Student: The target is a DUF6968 domain-containing protein from Sorangium.

Target sequence: MPDVIAERTISLTLPSGTKESIRVRLWAPEYRPSALCWEADVEVAGAGEAHKTHGVGIDAFQALYGALHLIPAMLSSYEGNGQLSWFDEEWTGFPEINLTNA

Starting minibinder sequence: MKELRKKFKKTFKKMIDDLDNFEKYLDEMLDIFEEFIEEYKPPPEFAEYMKERAKELVEMAKKNAKNKKSKKDFGKVIYFQFNTKFEIVEKQ

Structure prediction before any mutation:
């Protein structure tokens, strides 16, 4: 069973002024023999929802890279519900999503 | 094989340019990946696992992408993750 290697709590401020906690967790990347690749699990949970997925990679670095970019995408789904913040800043501190050259 | 990856990239570009049809293009991208697996003919257990993981990724994106910004964000990350999946299949 892999260990949680990173955790962050993001605040979601609803229009009512109520604050909800959104918990982001990242697990240690593991090689999956059945998939012949590395997977790094990531979860975003809060405000009555929980979403878990994983970054995939040919190595552990690529899996982590993918997972770290999935996080801001998953968090962006909450932006319709309210204002996300971390340390009272209007950003979450996760990498900007700019992975592909279209 | 190269034609399917080219078609995949073209479909991704269409999706980014037409986010009102986000889910339709995601389904097309998934279909292209599944066709790629069928042409490559990897071991059956691996093929089934990779298809299942790709379906899960698409379904997660459909559930999470609720507005134009999140659709664009998910689209970019999904494209990256699928490109990695293509590479993994090609190494088999």
């Amino acid at each position: 069973m892999p260990d949680v290697i990173a955790e962050r709590t993001i605040s979601l401020t609803l229009p009512s002024g109520t604050k909800e906690s959104i918990r982001v967790r990242l697990w240690a990347p593991e090689y999956r023999p059945s998939a012949l690749c590395w997977e790094a699990d990531v979860e975003v949970a809060g405000a009555g929802e929980a979403h878990k997925t994983h970054g995939v990679g040919i190595d552990a670095f690529q899996a982590l890279y993918g997972a770290l970019h999935l996080i801001p995408a998953m968090l962006s789904s909450y932006e319709g519900n309210g204002q996300l913040s971390w340390f009272d800043e209007e950003w979450t501190g996760f990498p900007e999503i700019n992975l592909t050259n279209a | 094989m190269k034609e399917l990856r080219k078609k995949f990239k073209k479909t991704f570009k269409k999706m980014i340019d037409d986010l009102d049809n986000f889910e339709k293009y995601l389904d097309e991208m998934l279909d292209i990946f599944e066709e790629f697996i069928e042409e490559y003919k990897p071991p059956p257990e691996f093929a089934e696992y990779m298809k299942e993981r790709a379906k899960e990724l698409v379904e997660m994106a459909k559930k999470n992408a609720k507005n134009k910004k999140s659709k664009k964000d998910f689209g970019k990350v999904i494209y990256f993750q699928f490109n990695t999946k293509f590479e993994i299949v090609e190494k088999q």

Tutor: Nothing here comes from an assay; every structure and every effect on binding is a model's prediction.

Student: Binder E87, on helix 4, only grazes target I58 and Q62. How would binding shift with E87D?

Tutor: It would probably not shift. D87 just brushes target I58, so shortening this marginal side chain seems to cost little. The starting design remains the baseline.

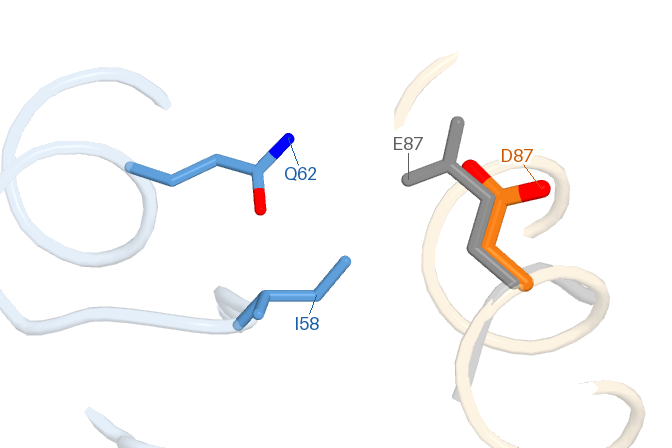
E87D beside target I58 and Q62, with the old side chain gray, the new one orange and target residues blue. These views use one predicted model apiece and draw its polar contacts as dashes; the text goes by what most predictions agree on, which may be fewer bonds.

Student: Binder F12, on helix 1, makes glancing contact with target A102. Should F12L be considered a downgrade?

Tutor: No, it is predicted to be a lateral move, and the baseline stays. L12 has no lasting target contact, but the ring apparently has little to lose here.

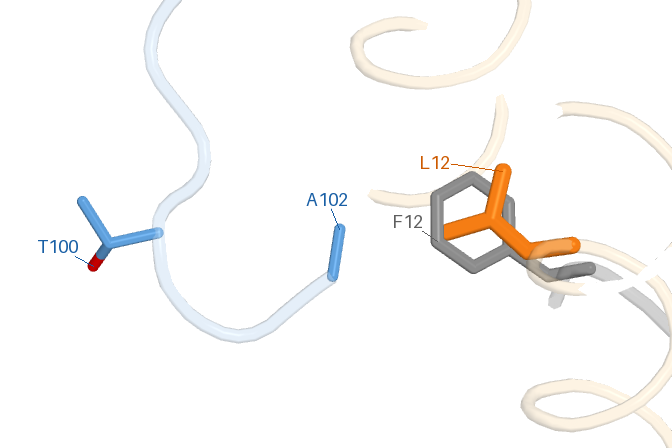
F12L with target T100 and A102.

Student: On binder helix 3, F46 rests on target A35 and L36, while N64 hydrogen-bonds to target H51 and S77. On helix 4, Q81 skims target H54, G55, V56, G66 and L70. How does F46V/N64L/Q81L compare with the baseline?

Tutor: It probably outperforms it, and becomes the new baseline. V46 keeps both partners, L64 lies against target H51 without the hydrogen bonds, and L81 settles onto target G66 and L70. Leucine plausibly suits that nonpolar patch better than a polar amide does, though no single edit can take the credit.

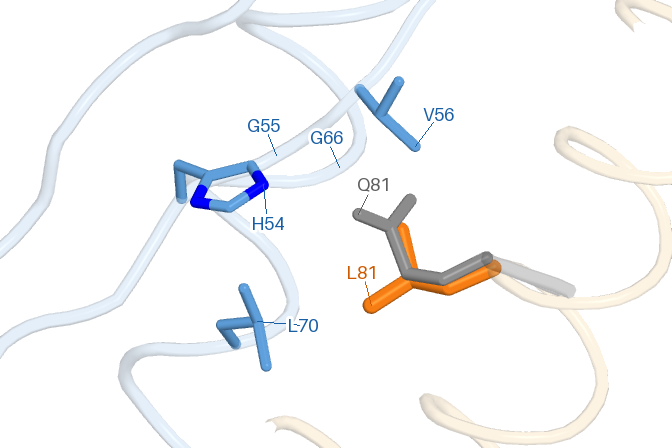
Q81L among target H54, G55, V56, G66 and L70.

Student: Binder M60, on helix 3, touches target T53, and T84, on helix 4, touches target V56 and Q62. Would ordering M60L/T84I give me a better binder?

Tutor: No, likely an equivalent one, so neither edit is kept. L60 adds target H51, and I84 keeps the same neighbours. Contacts elsewhere both appear and vanish, perhaps cancelling out.

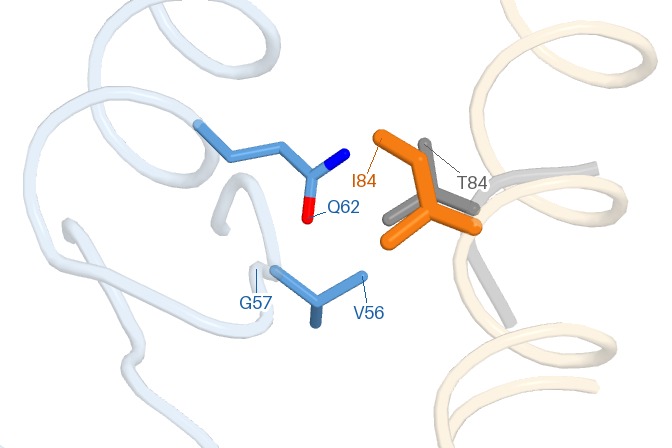
T84I with target V56, G57 and Q62.

Student: Binder V77, on helix 4, sits against target H69, L70 and I97. Would V77T hurt the binder's grip?

Tutor: Yes, it is predicted to weaken binding, so valine stays. T77 retains only target L70. Threonine has nearly valine's shape but replaces a methyl with a hydroxyl, which probably fits poorly in these largely hydrophobic surroundings.

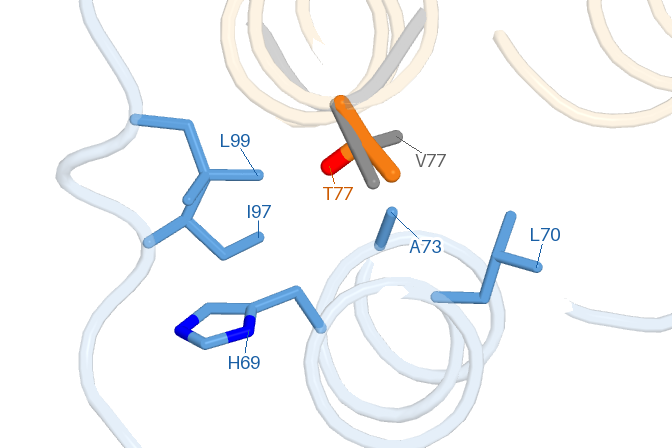
V77T among target H69, L70, A73, I97 and L99.

Student: Binder S70, early in helix 4, leans on target S76. Is pairing an edit there with that valine edit, as S70Q/V77T, likely to hurt the interaction?

Tutor: Yes, it likely hurts a great deal, and the baseline holds. Q70 hydrogen-bonds to the backbone of target S76, and T77 touches target L70, A73 and I97, but binder K69, D73 and T84 each lose packing. The drop exceeds that for V77T alone, suggesting that glutamine adds a cost.

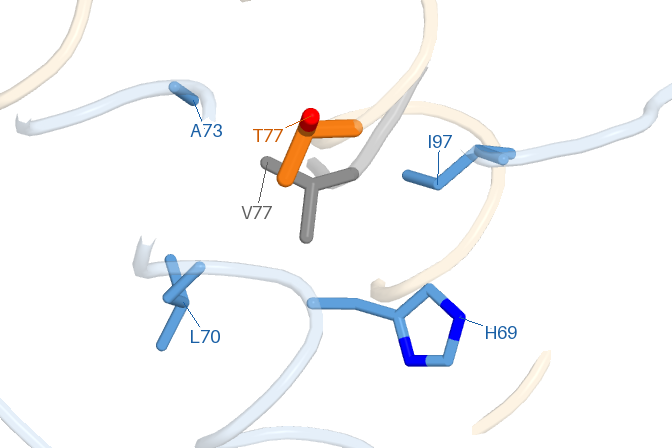
V77T with target H69, L70, A73 and I97.

Student: Binder I88, late in helix 4, covers target C37, G57 and I58, and the terminal Q92 touches target L36. How would binding shift with I88K/Q92R?

Tutor: It would probably stay level, so the baseline is unchanged. K88 meets target Q62 instead, and R92 has no stable partner. Binder Y49 and R53 gain hydrogen bonds to target H54 and T53 respectively, which may offset the lost packing.

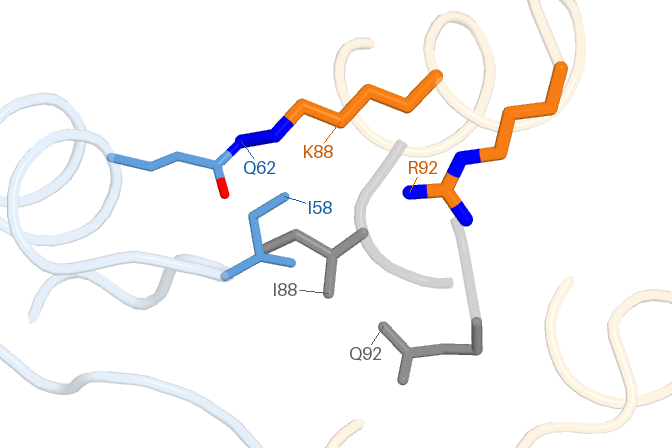
I88K/Q92R near target I58 and Q62, with the old binder laid onto the new pose.

Student: Binder F80, midway along helix 4, contacts target Y65 and I97. Is F80L a downgrade?

Tutor: No, it is a predicted upgrade, and joins the baseline. L80 lies against target Y65 and H69, while binder D73 picks up target I97. A smaller hydrophobic side chain may let the two helices fit together more comfortably.

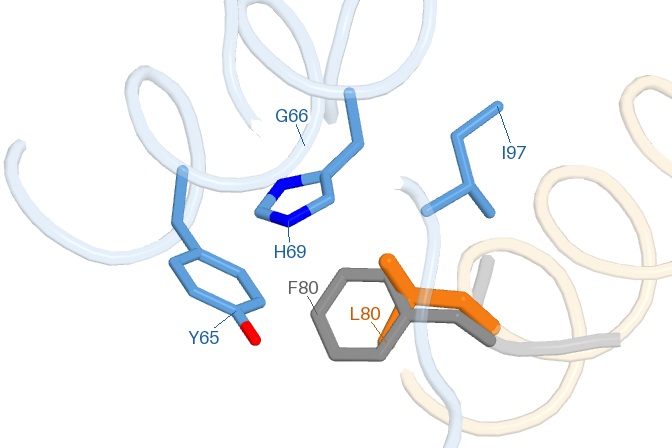
F80L with target Y65, G66, H69 and I97.

Student: On binder helix 4, D73 touches target A73 and I97, and K85 hardly reaches target V56. How does D73K/K85A measure up?

Tutor: It probably outperforms the baseline, and both edits carry forward. K73 keeps target A73 and forms salt bridges with target E79 and E96, while A85 makes no lasting contact. Replacing a negative charge with a positive one near two glutamates is a plausible reason, though the edits are not tested separately.

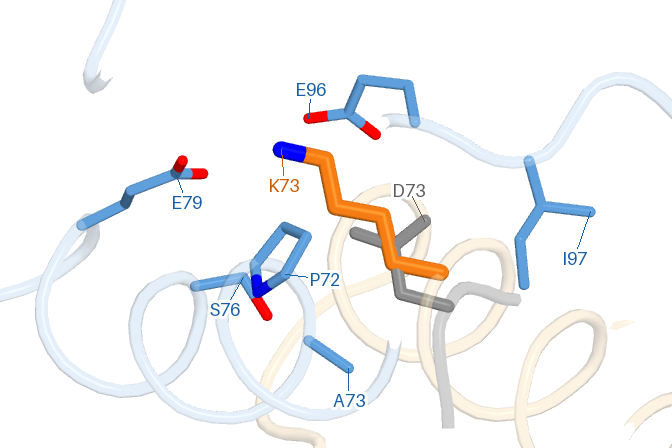
D73K with target A73, E79, E96 and I97.

Student: Binder S70 now hydrogen-bonds to target S76. Would ordering S70Q alone give me a better binder?

Tutor: No, a worse one is predicted, so serine stays. Q70 presses on target S76 and bonds to its backbone, but binder V46 and Y49 lose some contacts at the far end of the interface. The longer side chain may nudge the whole binder out of position.

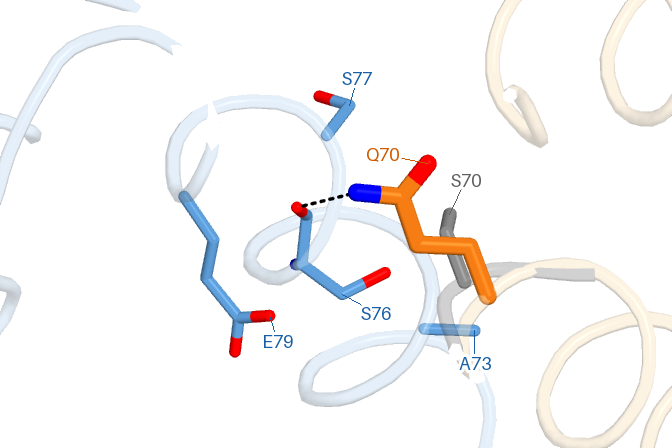
S70Q with target A73, S76, S77 and E79.

Student: Binder E87 now hydrogen-bonds to target Q62, and I88 covers target C37, V56, G57 and I58. Would editing them along with that serine, as S70Q/E87D/I88V, hurt the grip?

Tutor: Yes, binding is expected to weaken, and the baseline stands. Q70 again bonds to the backbone of target S76, D87 trades target Q62 for I58, and V88 loses target V56. Since S70Q is unfavorable alone, the other edits need not be to blame.

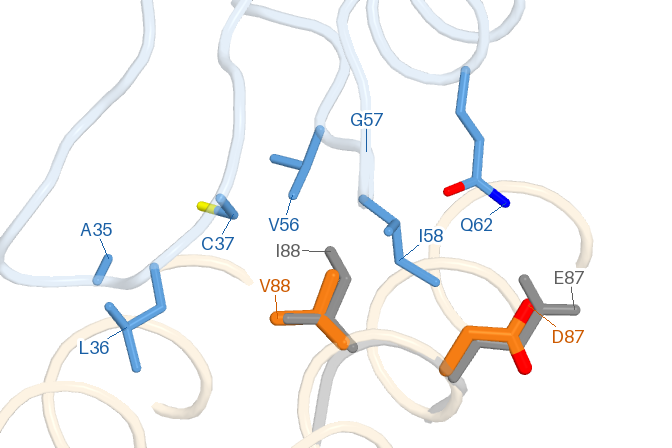
E87D/I88V with target C37, V56, G57, I58 and Q62.

Student: Binder D31, on helix 2, has no regular target contact. R53, on helix 3, hydrogen-bonds to target H54 and rests on it and target V56, while K91, on helix 4, touches target I58. Is D31K/R53F/K91A likely to hurt?

Tutor: No, it is predicted to help, and becomes the baseline. F53 lies on target H54 and V56 without the hydrogen bonds, and neither K31 nor A91 holds a target contact. An aromatic ring may cover that surface without the cost of partly burying a charge, although the other two edits could contribute.

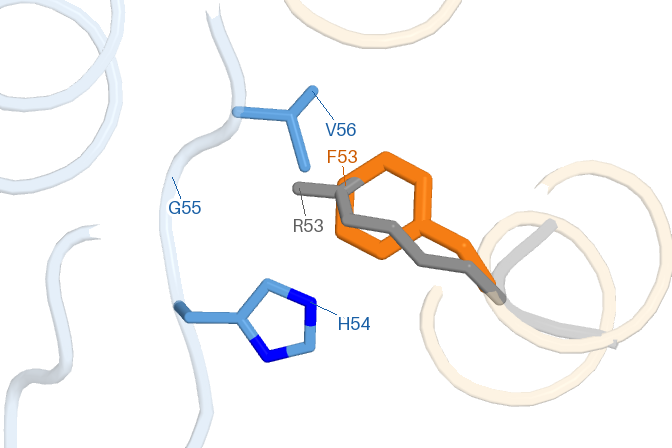
R53F with target H54, G55 and V56.

Student: Binder T84 still contacts target V56 and Q62. How would binding shift with T84I alone?

Tutor: It would probably not move, so threonine stays. I84 has the same partners, suggesting that this partly polar site accepts either branched side chain.

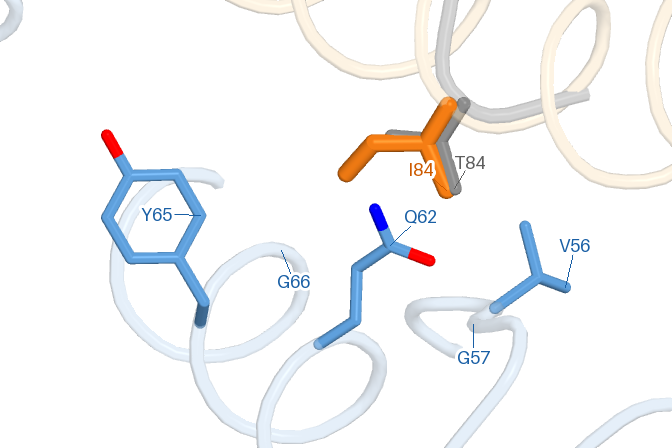
T84I with target V56, G57, Q62, Y65 and G66.

Student: Binder K73 and F74 both touch target A73, and K73 pairs with target E79. Should K73V/F74L count as a downgrade?

Tutor: Yes, a large predicted downgrade, and it is not kept. Both new residues still reach target A73, but the salt bridge disappears. Binder S70 also loses its hydrogen bond, and L81 comes off target G66 and L70. Lost charge pairing and looser helix seating may both matter.

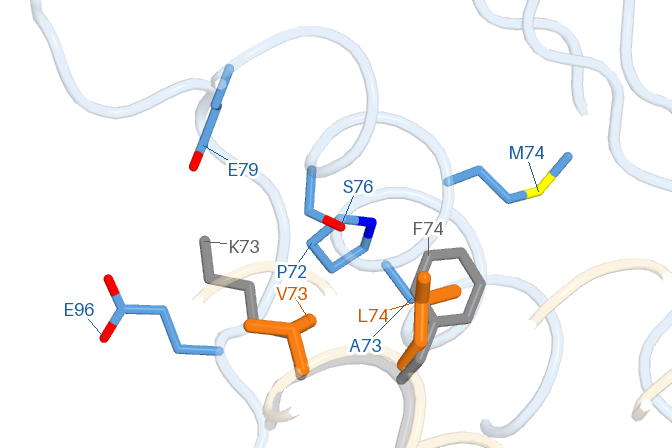
K73V/F74L with target A73, M74, E79 and E96.

Student: Binder S70 bonds to target S76, L80 sits against target Y65, H69 and I97, and Q92 touches target L36. How does S70V/L80W/Q92Y compare with the baseline?

Tutor: It probably underperforms by a wide margin, so the baseline holds. V70 touches target S76 and S77 without the hydrogen bond, W80 exchanges target H69 for G66, and Y92 bonds to the backbone of target L36. Tryptophan may be too bulky where leucine is favored over phenylalanine, but losing the serine could matter too.

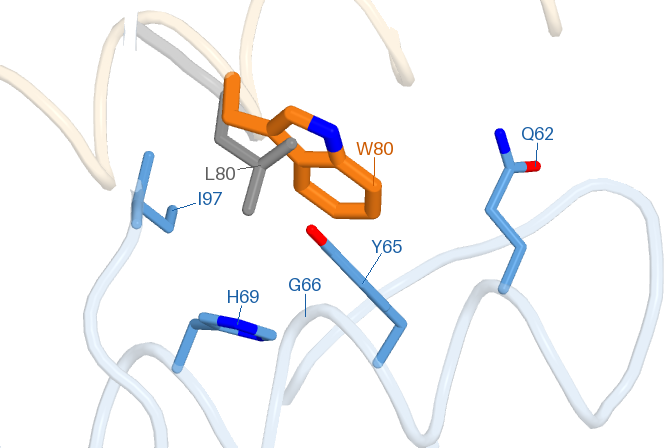
L80W with target Q62, Y65, G66, H69 and I97.

Student: Binder L81 rests on target G66 and L70. Would ordering L81I give me a better binder?

Tutor: No, probably an equivalent one, and leucine stays. I81 keeps only target L70, which may be enough hydrophobic contact here.

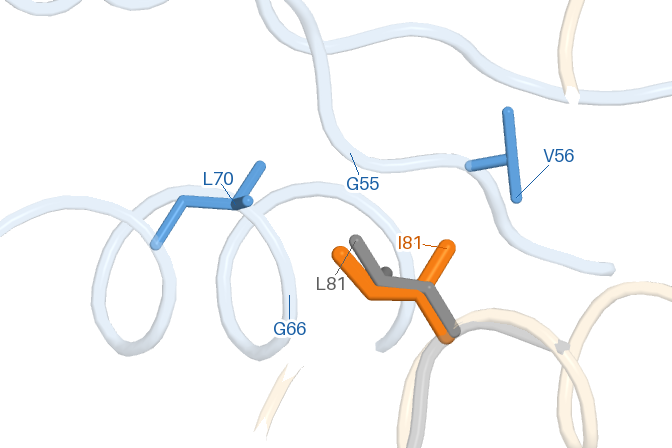
L81I with target G55, V56, G66 and L70.

Student: Binder F53 covers target H54 and V56, S70 bonds to target S76, and I88 spans target C37 and V56 through I58. Would F53T/S70Q/I88V hurt the grip?

Tutor: Yes, it is predicted to weaken binding greatly, and is set aside. T53 keeps only target H54, V88 keeps only target C37 and G57, and Q70 bonds to the backbone of target S76. Shrinking two side chains around target V56 probably compounds the cost of S70Q.

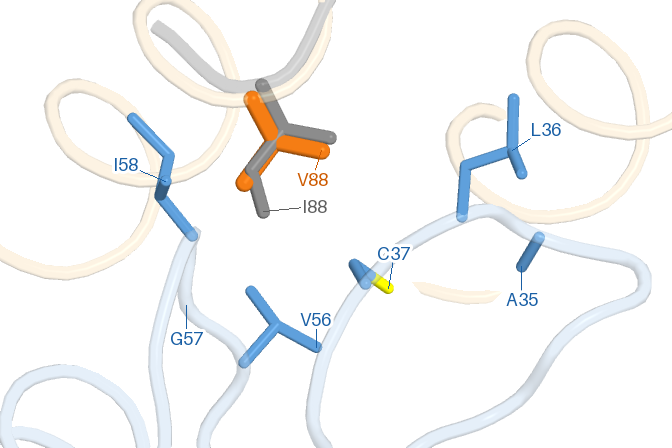
I88V with target L36, C37, V56, G57 and I58.

Student: Binder F12 now touches target L99, and I88 still spans that same patch. Is F12W/I88T likely to hurt the interaction?

Tutor: Yes, it likely does, so neither edit is kept. W12 holds on to target L99, but T88 only skims target L36, C37, G57 and I58. Lost packing is a possible cause, here without the new hydrogen bonds seen with I88K/Q92R, though the tryptophan may share the blame.

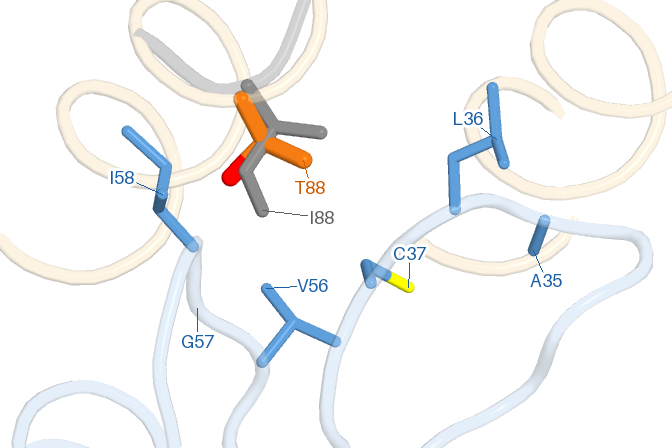
I88T with target L36, C37, V56, G57 and I58.

Student: Which design comes out best overall?

Tutor: The one carrying D31K/F46V/R53F/N64L/D73K/F80L/Q81L/K85A/K91A. It is predicted to bind far better than the start, with a confidently modelled interface.

Final sequence: MKELRKKFKKTFKKMIDDLDNFEKYLDEMLKIFEEFIEEYKPPPEVAEYMKEFAKELVEMAKKLAKNKKSKKKFGKVIYLLFNTAFEIVEAQ

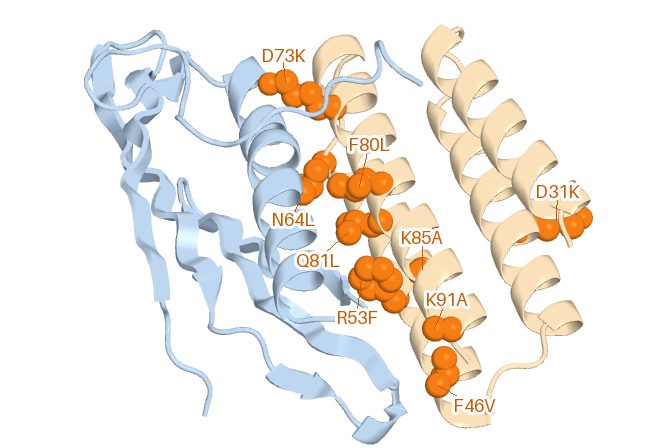
The final complex, with the target pale blue, the binder pale orange and side chains that differ from the start as orange spheres.

Student: What does this target want from a binder?

Tutor: The predictions favor medium-sized hydrophobic side chains along binder helix 4, with V77, L80 and L81 facing target Y65, G66, H69, L70 and I97. Single edits support valine over threonine at 77 and leucine over phenylalanine at 80, while isoleucine is tolerated at 81 and 84. Nearby, they favor the small S70 bonded to target S76 and, on evidence from combined edits, a positive K73 beside target E79.

Binder helix 3 covers the target's strands with Y49, F53, M60 and L64. Y49 hydrogen-bonds to target E39 and H54 but is never edited. F53 and I88 both reach target V56, and large nonpolar side chains seem to suit both, although neither is edited alone and one design tolerates lysine at 88.

The clearest things to avoid in the binder are glutamine at 70 and threonine at 77. The predictions also argue, less directly, against tryptophan at 80, threonine at 53 or 88, and giving up K73 and F74 together.